# A nanobody against a Bacillaceae L,D-TPase domain protein

An aspartate on a helix of the target lay between the nanobody's CDR1 and CDR2, at a site that also offered several glutamates and a small hydrophobic patch. The target was an L,D-TPase catalytic domain-containing protein from Bacillaceae. All structures and outcomes here were computed, and none was tested by experiment.

Target sequence: MHLTMLVMMMFLPLLPPQVNEEPVIIVNKATHELSVFEEGHEVFNASAAIGKTSELTPEGQFHVKVKAKDPYYRKKNIPGGAQENPLGTRWIGFDARGTDGRIYGIHGTNRPESIGKSVSAGCIRLQNKDVEKLFDIVSLESEVVIVKSNNEMKSIYDSWIRDGLNRMLNPAT

Starting nanobody: QLQLVESGGGLVQAGGSMRLSCAASRNFDDYSMGWHRQAPGKQRELVAKIGESTTIYADSVKGRFTISRDNTKNTVYLQMNSLKVEDTAVYYCAARSQYSNERYWGQGTQVTVSS

Structure prediction before any mutation:
């Protein structure tokens, strides 16, 4: 009985978990990259703009809470779809800092030249074509992982999977 | 409940073509549709995904496979050209709600590419 249990536990870390087959969004602030992984493979990659300072775009693990096409820009009362709307064509909001997905988000832009730079007030900007693709491949409650790392996106994903597996094998209850 | 039924699989020689179909039991306009495959001894992997107006392909099939949808027939297609032995797998149709955690899978159809 104990030997069988040890053998089973020794084999679990060698297999990627299949329990999270949902798309996972990974944002690396160090490289201004956004990737989506699904079933262990990178299925999407884009360049991103992020907050001017490290604190403006919080690091952590969050979930998509809001999705909207042609979002209204409430701060200046700019209609969705307008050329001057800084949110661009899509809004994908997540629950950073305990918010409800209407404060922090991944969105498009009316300033495509800002992509790849640390220039925003905290949100993550993509080219409109890129956020439209992202919108089509992620859903409510999709994981959003924001890090600042010198590692490649695949390595960041593999570490995130490994950390999740370690929690499953070593629960802190 | 959305039911998905794949058809069109079978045996084909390398270099050949095959078209898979996935019939949905009801309207799927609000769903992202996809094809996934699982070869023996490997994990399931995304092959292609189609949303409202965008498509995404795995690098291994790009340029050879084309996903399409006909919402009036509630059907998704995968056109597979220039087939390789490495494309041998069970192919699954999948539907993913754009606005919830709902996900549905078909039962799969075998594609076997012989050399």
């Amino acid at each position: 009985m104990h030997l069988t249990m040890l053998v089973m536990m020794m084999f679990l870390p060698l297999l990627p978990p299949q329990v999270n087959e949902e798309p996972v969004i990974i944002v690396n602030k160090a490289t201004h990259e956004l990737s989506v992984f699904e079933e262990g493979h990178e299925v999407f990659n884009a360049s991103a703009a992020i907050g001017k300072t490290s604190e403006l775009t919080p690091e952590g693990q969050f979930h998509v809470k809001v999705k909207a096409k042609d979002p209204y820009y409430r701060k200046k009362n700019i209609p969705g779809g307008a050329q001057e709307n800084p949110l661009g064509t899509r809004w994908i909001g997540f629950d950073a800092r305990g918010t409800d997905g209407r404060i922090y988000g991944i969105h498009g832009t009316n300033r495509p030249e800002s992509i790849g730079k640390s220039v925003s007030a905290g949100c993550i900007r993509l080219q409109n074509k890129d956020v439209e693709k992202l919108f089509d491949i992620v859903s409510l409650e999709s994981e959003v992982v924001i890090v600042k790392s010198n590692n490649e996106m695949k390595s960041i994903y593999d570490s995130w999977i490994r950390d999740g597996l370690n929690r499953m094998l070593n629960p802190a209850t | 409940q959305l039911q998905l039924v794949e058809s069109g699989g079978g045996l084909v020689q390398a270099g050949g073509s095959m078209r898979l179909s996935c019939a949905a039991s009801r309207n799927f306009d609000d769903y992202s549709m996809g094809w996934h495959r699982q070869a023996p001894g490997k994990q399931r992997e995304l092959v292609a995904k189609i949303g409202e107006s965008t498509t995404i392909y795995a690098d291994s099939v790009k340029g050879r496979f084309t996903i399409s949808r006909d919402n009036t027939k509630n059907t998704v297609y995968l056109q597979m050209n220039s087939l390789k032995v490495e494309d041998t797998a069970v192919y699954y149709c999948a539907a993913r709600s754009q606005y919830s955690n709902e996900r549905y899978w078909g039962q799969g159809t075998q594609v076997t590419v012989s050399s």

Numbering is sequential along each chain and follows no antibody scheme. At the start, binder Ser32 and Thr54 hydrogen-bonded to that aspartate, Asp136, while binder Ile56 rested on target Val43 and Ile137. The binder's Arg44 formed salt bridges with target Glu21 and Glu39, its Lys49 with Glu38, and its Arg96 with Glu22.

## CDR3 and the Glu22 loop

The first mutant, Q98L with R103K, was a better predicted binder than the starting design. Binder Leu98 gave up the glutamine's side-chain hydrogen bond to target Lys67, kept the backbone one, and settled against Asp136. Binder Arg103 had leaned on target Glu21 and bonded to its backbone, whereas Lys103 formed a salt bridge with Glu22. Either the added packing or the new charge pair could explain the gain, and this mutant became the current lead.

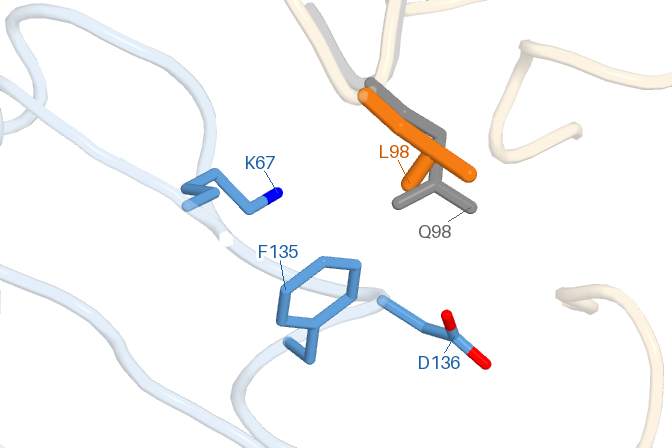
Q98L beside target Lys67, Phe135 and Asp136, with the old side chain gray, the new one orange and the target's residues blue. These views use one predicted model apiece and draw its polar contacts as dashes; the discussion ignores those that don't recur across predictions.

R96N with L98F was predicted to be harmless but no help, so the lead stayed. Binder Asn96 lost the arginine's salt bridge to target Glu22 and its packing against Pro23 and Ser139, while Phe98 made the same contacts as leucine. Binder Thr54 also slipped off target Glu132, and Tyr99 off Phe135. The contacts did not explain why these losses cost so little.

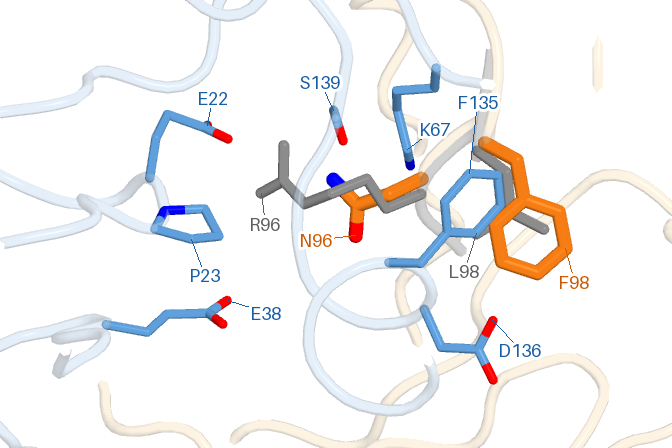
L98F and R96N with target Glu22, Pro23, Lys67, Asp136 and Ser139.

## CDR1, CDR2 and the Asp136 helix

The calculation favored S32T with T54V, and both were carried forward. Binder Thr32 kept the hydrogen bond to the backbone of target Asp136 and, with its extra methyl group, also packed against that residue. Binder Val54 traded threonine's side-chain bond to Asp136 for a backbone one and lay against Lys133, Asp136 and Ile137. Neighboring Ser53 gained its own backbone bond to Asp136 and contact with Glu132. A closer fit to the helix probably outweighed some lost framework packing and the approach of binder Glu52 to the like-charged Asp136.

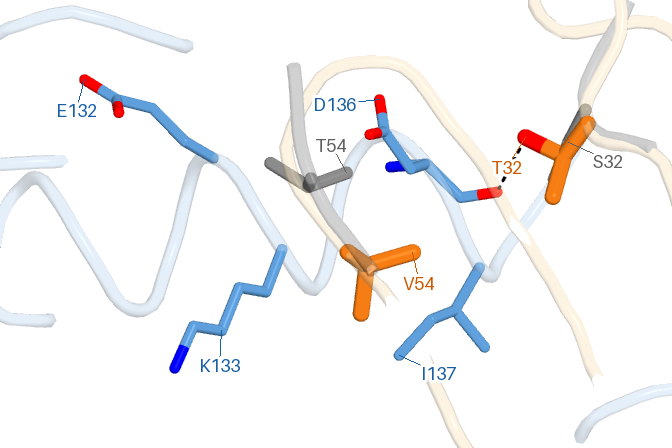
T54V and S32T with target Glu132, Lys133, Asp136 and Ile137.

G51Y with L98W was computed to be strongly unfavorable and was dropped. The complex could not be modelled reliably, so the new contacts were unknown. Binder Gly51 had only grazed target Asp136, and Leu98 had rested against the same residue. Large rings may have crowded this part of the helix, though neither mutation was tested alone.

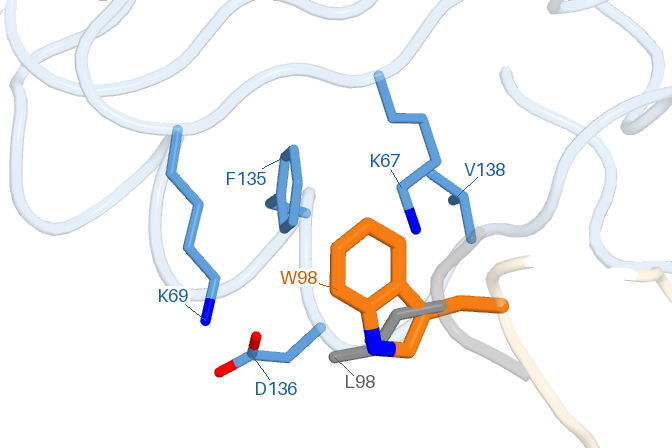
L98W with target Lys67, Lys69, Phe135 and Asp136.

E52R with R96S came out neutral in the calculation, leaving the current lead in place. Binder Arg52 turned a salt bridge with target Lys69 into a meeting of positive charges, but kept its backbone bond to Asp136 and removed the acid beside it, so the effects may have cancelled. Binder Ser96 held no lasting contact, where arginine had paired with target Glu22 and Glu38. This again suggested that Arg96 was dispensable.

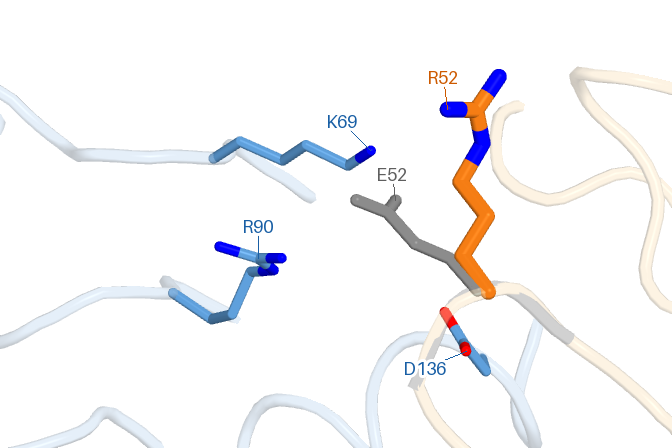
E52R with target Lys69, Arg90 and Asp136.

G51H with I56V was a far poorer predicted binder and was not kept. Binder His51 packed against target Asp136 and hydrogen-bonded to it, but adjacent Glu52 lost both its backbone bond to Asp136 and its salt bridge to Lys69. The shorter Val56 still touched target Val43 but no longer reached Ile137. A side chain at position 51 may have displaced CDR2, in keeping with the tyrosine mutant, although thinner hydrophobic packing could also have contributed.

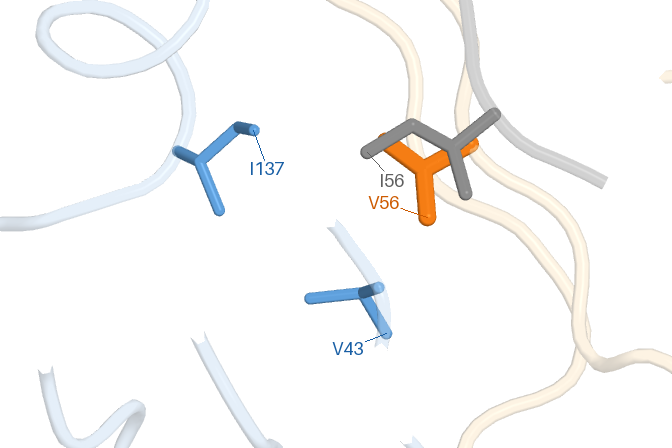
I56V with target Val43 and Ile137.

## The CDR2 tip near Glu132, and CDR3

S53W with K103S was expected to hurt, and the lead was unchanged. Binder Trp53 made the same contacts as serine, touching target Glu132 and bonding through its backbone to Asp136. Binder Ser103 lost the salt bridge to target Glu22 and scarcely reached it. The missing charge pair was the more visible explanation, but a cost from the bulky tryptophan could not be excluded.

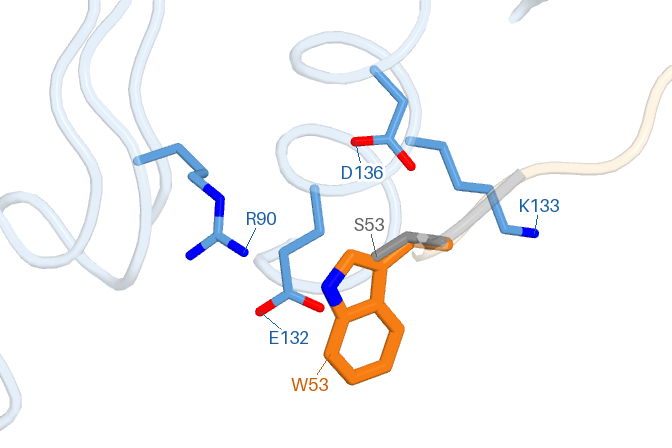
S53W with target Arg90, Glu132, Lys133 and Asp136, the old binder laid onto the new pose.

S53E with R96Q was predicted to be helpful and became the current lead. Binder Glu53 kept serine's contacts, despite bringing a negative charge close to target Glu132. Binder Gln96 surrendered the arginine's salt bridges and retained only its packing against target Ser139. Meanwhile binder Lys103 took up target Glu38, and Ser100 lost a backbone bond to target Leu140. Removing arginine may have let the lysine reach a more suitable partner, but the contacts did not clearly account for the gain.

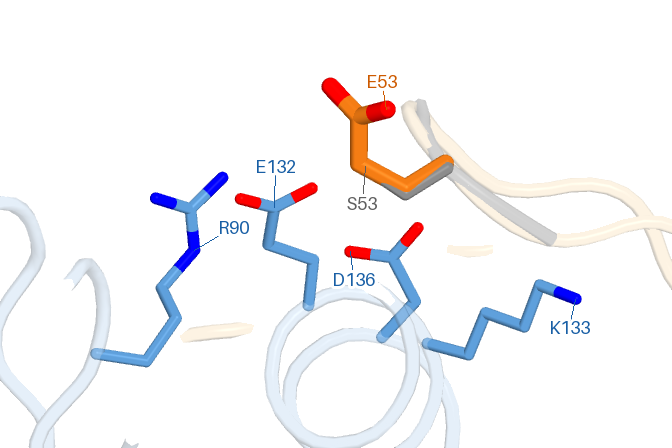
S53E with target Arg90, Glu132, Lys133 and Asp136.

E53N with N101S made no appreciable difference to the prediction and was not adopted. Binder Asn53 removed the like-charge pairing with target Glu132 while preserving the packing and the backbone bond to Asp136. Binder Ser101 rested on target Glu141, which asparagine had only brushed. The charge at position 53 therefore seemed to matter little.

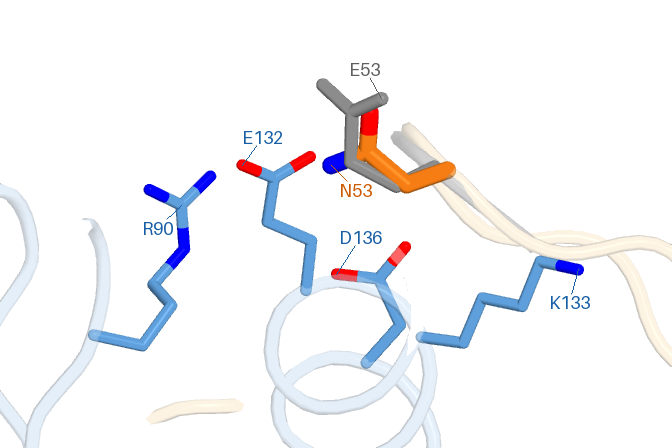
E53N with target Arg90, Glu132, Lys133 and Asp136.

The calculation strongly disfavored E53T with Y99G, so the lead held. Binder Thr53 added hydrogen bonds to target Asp136 and the backbone of Glu132, but neighboring Val54 lost its backbone bond to Asp136. Binder Gly99 gave up the tyrosine's packing against target Phe135 and only skimmed Leu140. Losing an aromatic contact while making CDR3 more flexible was a plausible cause, though the shift in CDR2 may have shared in it.

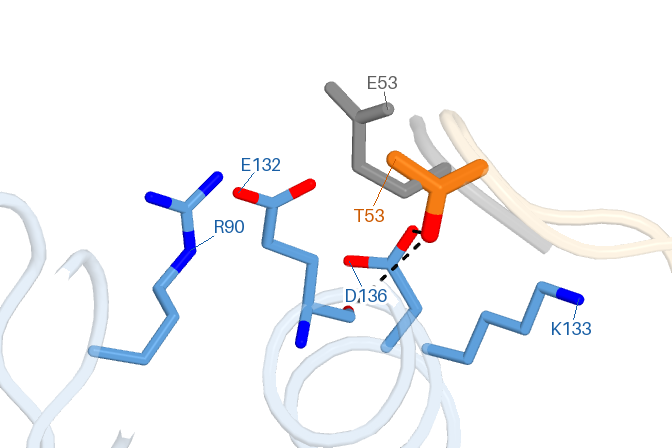
E53T with target Arg90, Glu132, Lys133 and Asp136.

## The Glu38 strand

K49I with E53Q was predicted to be very harmful and was discarded. No dependable pose emerged. Isoleucine could not have replaced the salt bridge from binder Lys49 to target Glu38, whereas glutamine at position 53 resembled the asparagine already tolerated there. That made the lysine mutation the likelier cause.

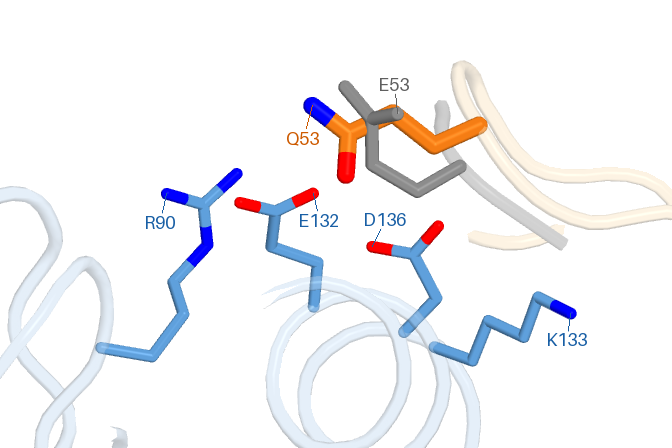
E53Q with target Arg90, Glu132, Lys133 and Asp136, the mutant laid onto the earlier design's pose.

K49R with K103R gave a poorer predicted binder than the current lead and was set aside. Both binder arginines kept their salt bridges to target Glu38, and Arg103 added a bond to the backbone of Glu21, so the contacts did not explain the decline. The broader guanidinium groups may have fitted less well than lysines around a single carboxylate.

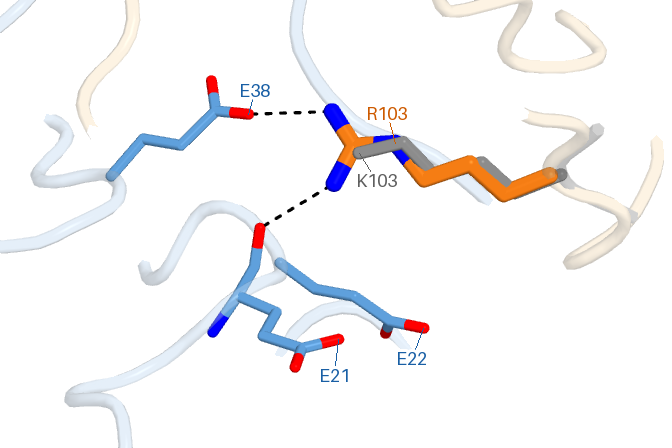
K103R with target Glu21, Glu22 and Glu38.

K49N with S100N was expected to hurt badly, and neither mutation was retained. The nanobody could not be placed with confidence. Binder Ser100 had made only glancing contact with target Ser139 and Leu140, while Lys49 had paired with Glu38. As with isoleucine, losing a long, charged side chain at position 49 seemed the more probable cause.

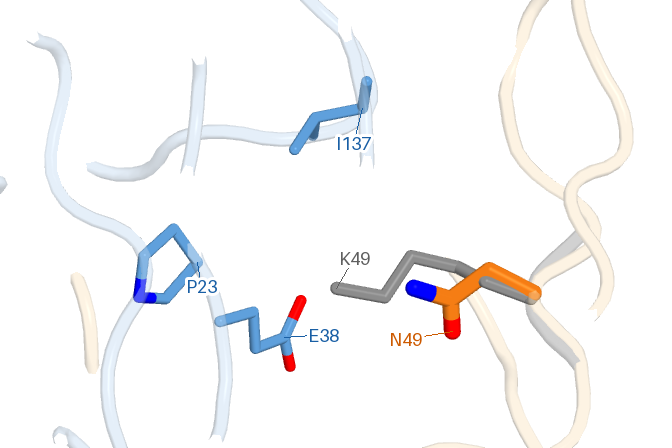
K49N with target Pro23, Glu38 and Ile137, the mutant laid onto the earlier design's pose.

K49Y with E53R was computed to be unfavorable, and the lead again stayed. Binder Tyr49 replaced the salt bridge to target Glu38 with a hydrogen bond and packing. Binder Arg53 gained a salt bridge to target Glu132 but came near the positive Arg90. Tyrosine's ability to reach Glu38 may explain why this mutant suffered less than those carrying isoleucine or asparagine at position 49.

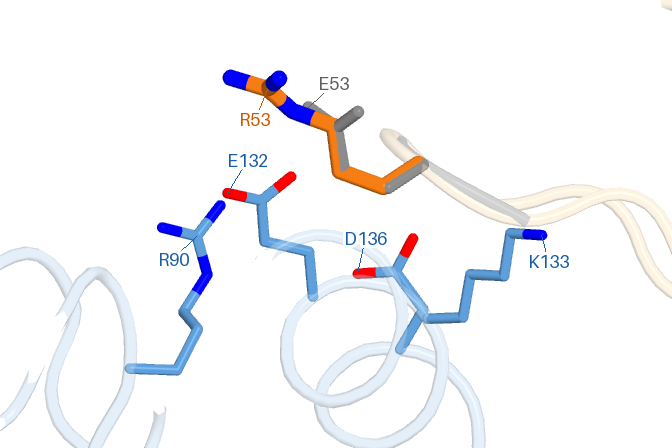
E53R with target Arg90, Glu132, Lys133 and Asp136.

## CDR3 near Lys67 and Ser139

S97R with L98F was heavily disfavored by the calculation and was not carried forward. Its pose was too uncertain to read contacts from. Phenylalanine at binder position 98 had been tolerated in an earlier background, which cast suspicion on Arg97. Serine there had lightly touched target Ser139, and there may have been no room for a much longer, charged side chain.

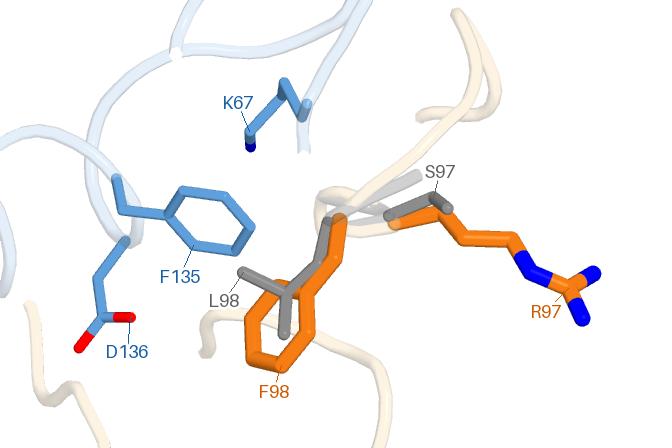
L98F and S97R with target Lys67, Phe135 and Asp136, the mutant laid onto the earlier design's pose.

## The whole interface

The best design overall was the lead established by S53E and R96Q, which also carried S32T, T54V, Q98L and R103K. It was a far better predicted binder than the starting nanobody, and its interface was modelled with confidence.

Final nanobody: QLQLVESGGGLVQAGGSMRLSCAASRNFDDYTMGWHRQAPGKQRELVAKIGEEVTIYADSVKGRFTISRDNTKNTVYLQMNSLKVEDTAVYYCAAQSLYSNEKYWGQGTQVTVSS

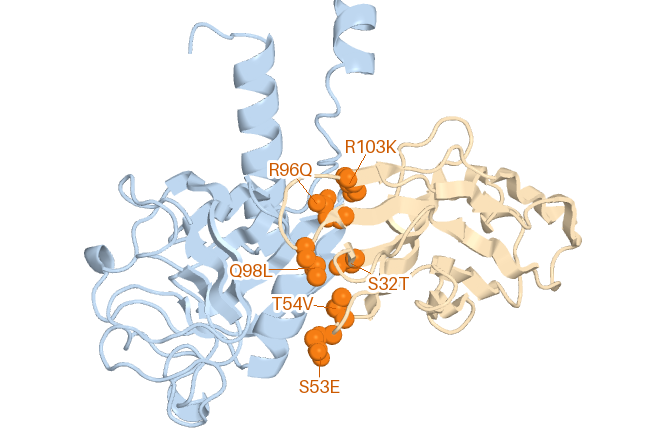
The whole final complex, with the target pale blue, the binder pale orange and the side chains that differ from the start as orange spheres.

Because mutations came in pairs, preferences at single positions remained inferences. The predictions favored a close fit around target Asp136, with binder Thr32, Val54 and Leu98 packed against it and the backbone of positions 52 to 54 supplying hydrogen bonds. They also favored hydrophobic cover nearby, from binder Ile56 on target Val43 and Ile137 and from an aromatic Tyr99 on Phe135. Among the target's glutamates, they preferred lysines at binder positions 49 and 103 facing Glu38. Framework His36, Arg44 and Leu46 held target Glu39 but were never varied.

Binder position 53 accepted serine, glutamate or asparagine, and position 96 needed no positive charge. The changes to avoid, going by the predictions, were replacing Lys49, adding bulk at Gly51 or Ser97, and trimming Ile56, Tyr99 or Lys103.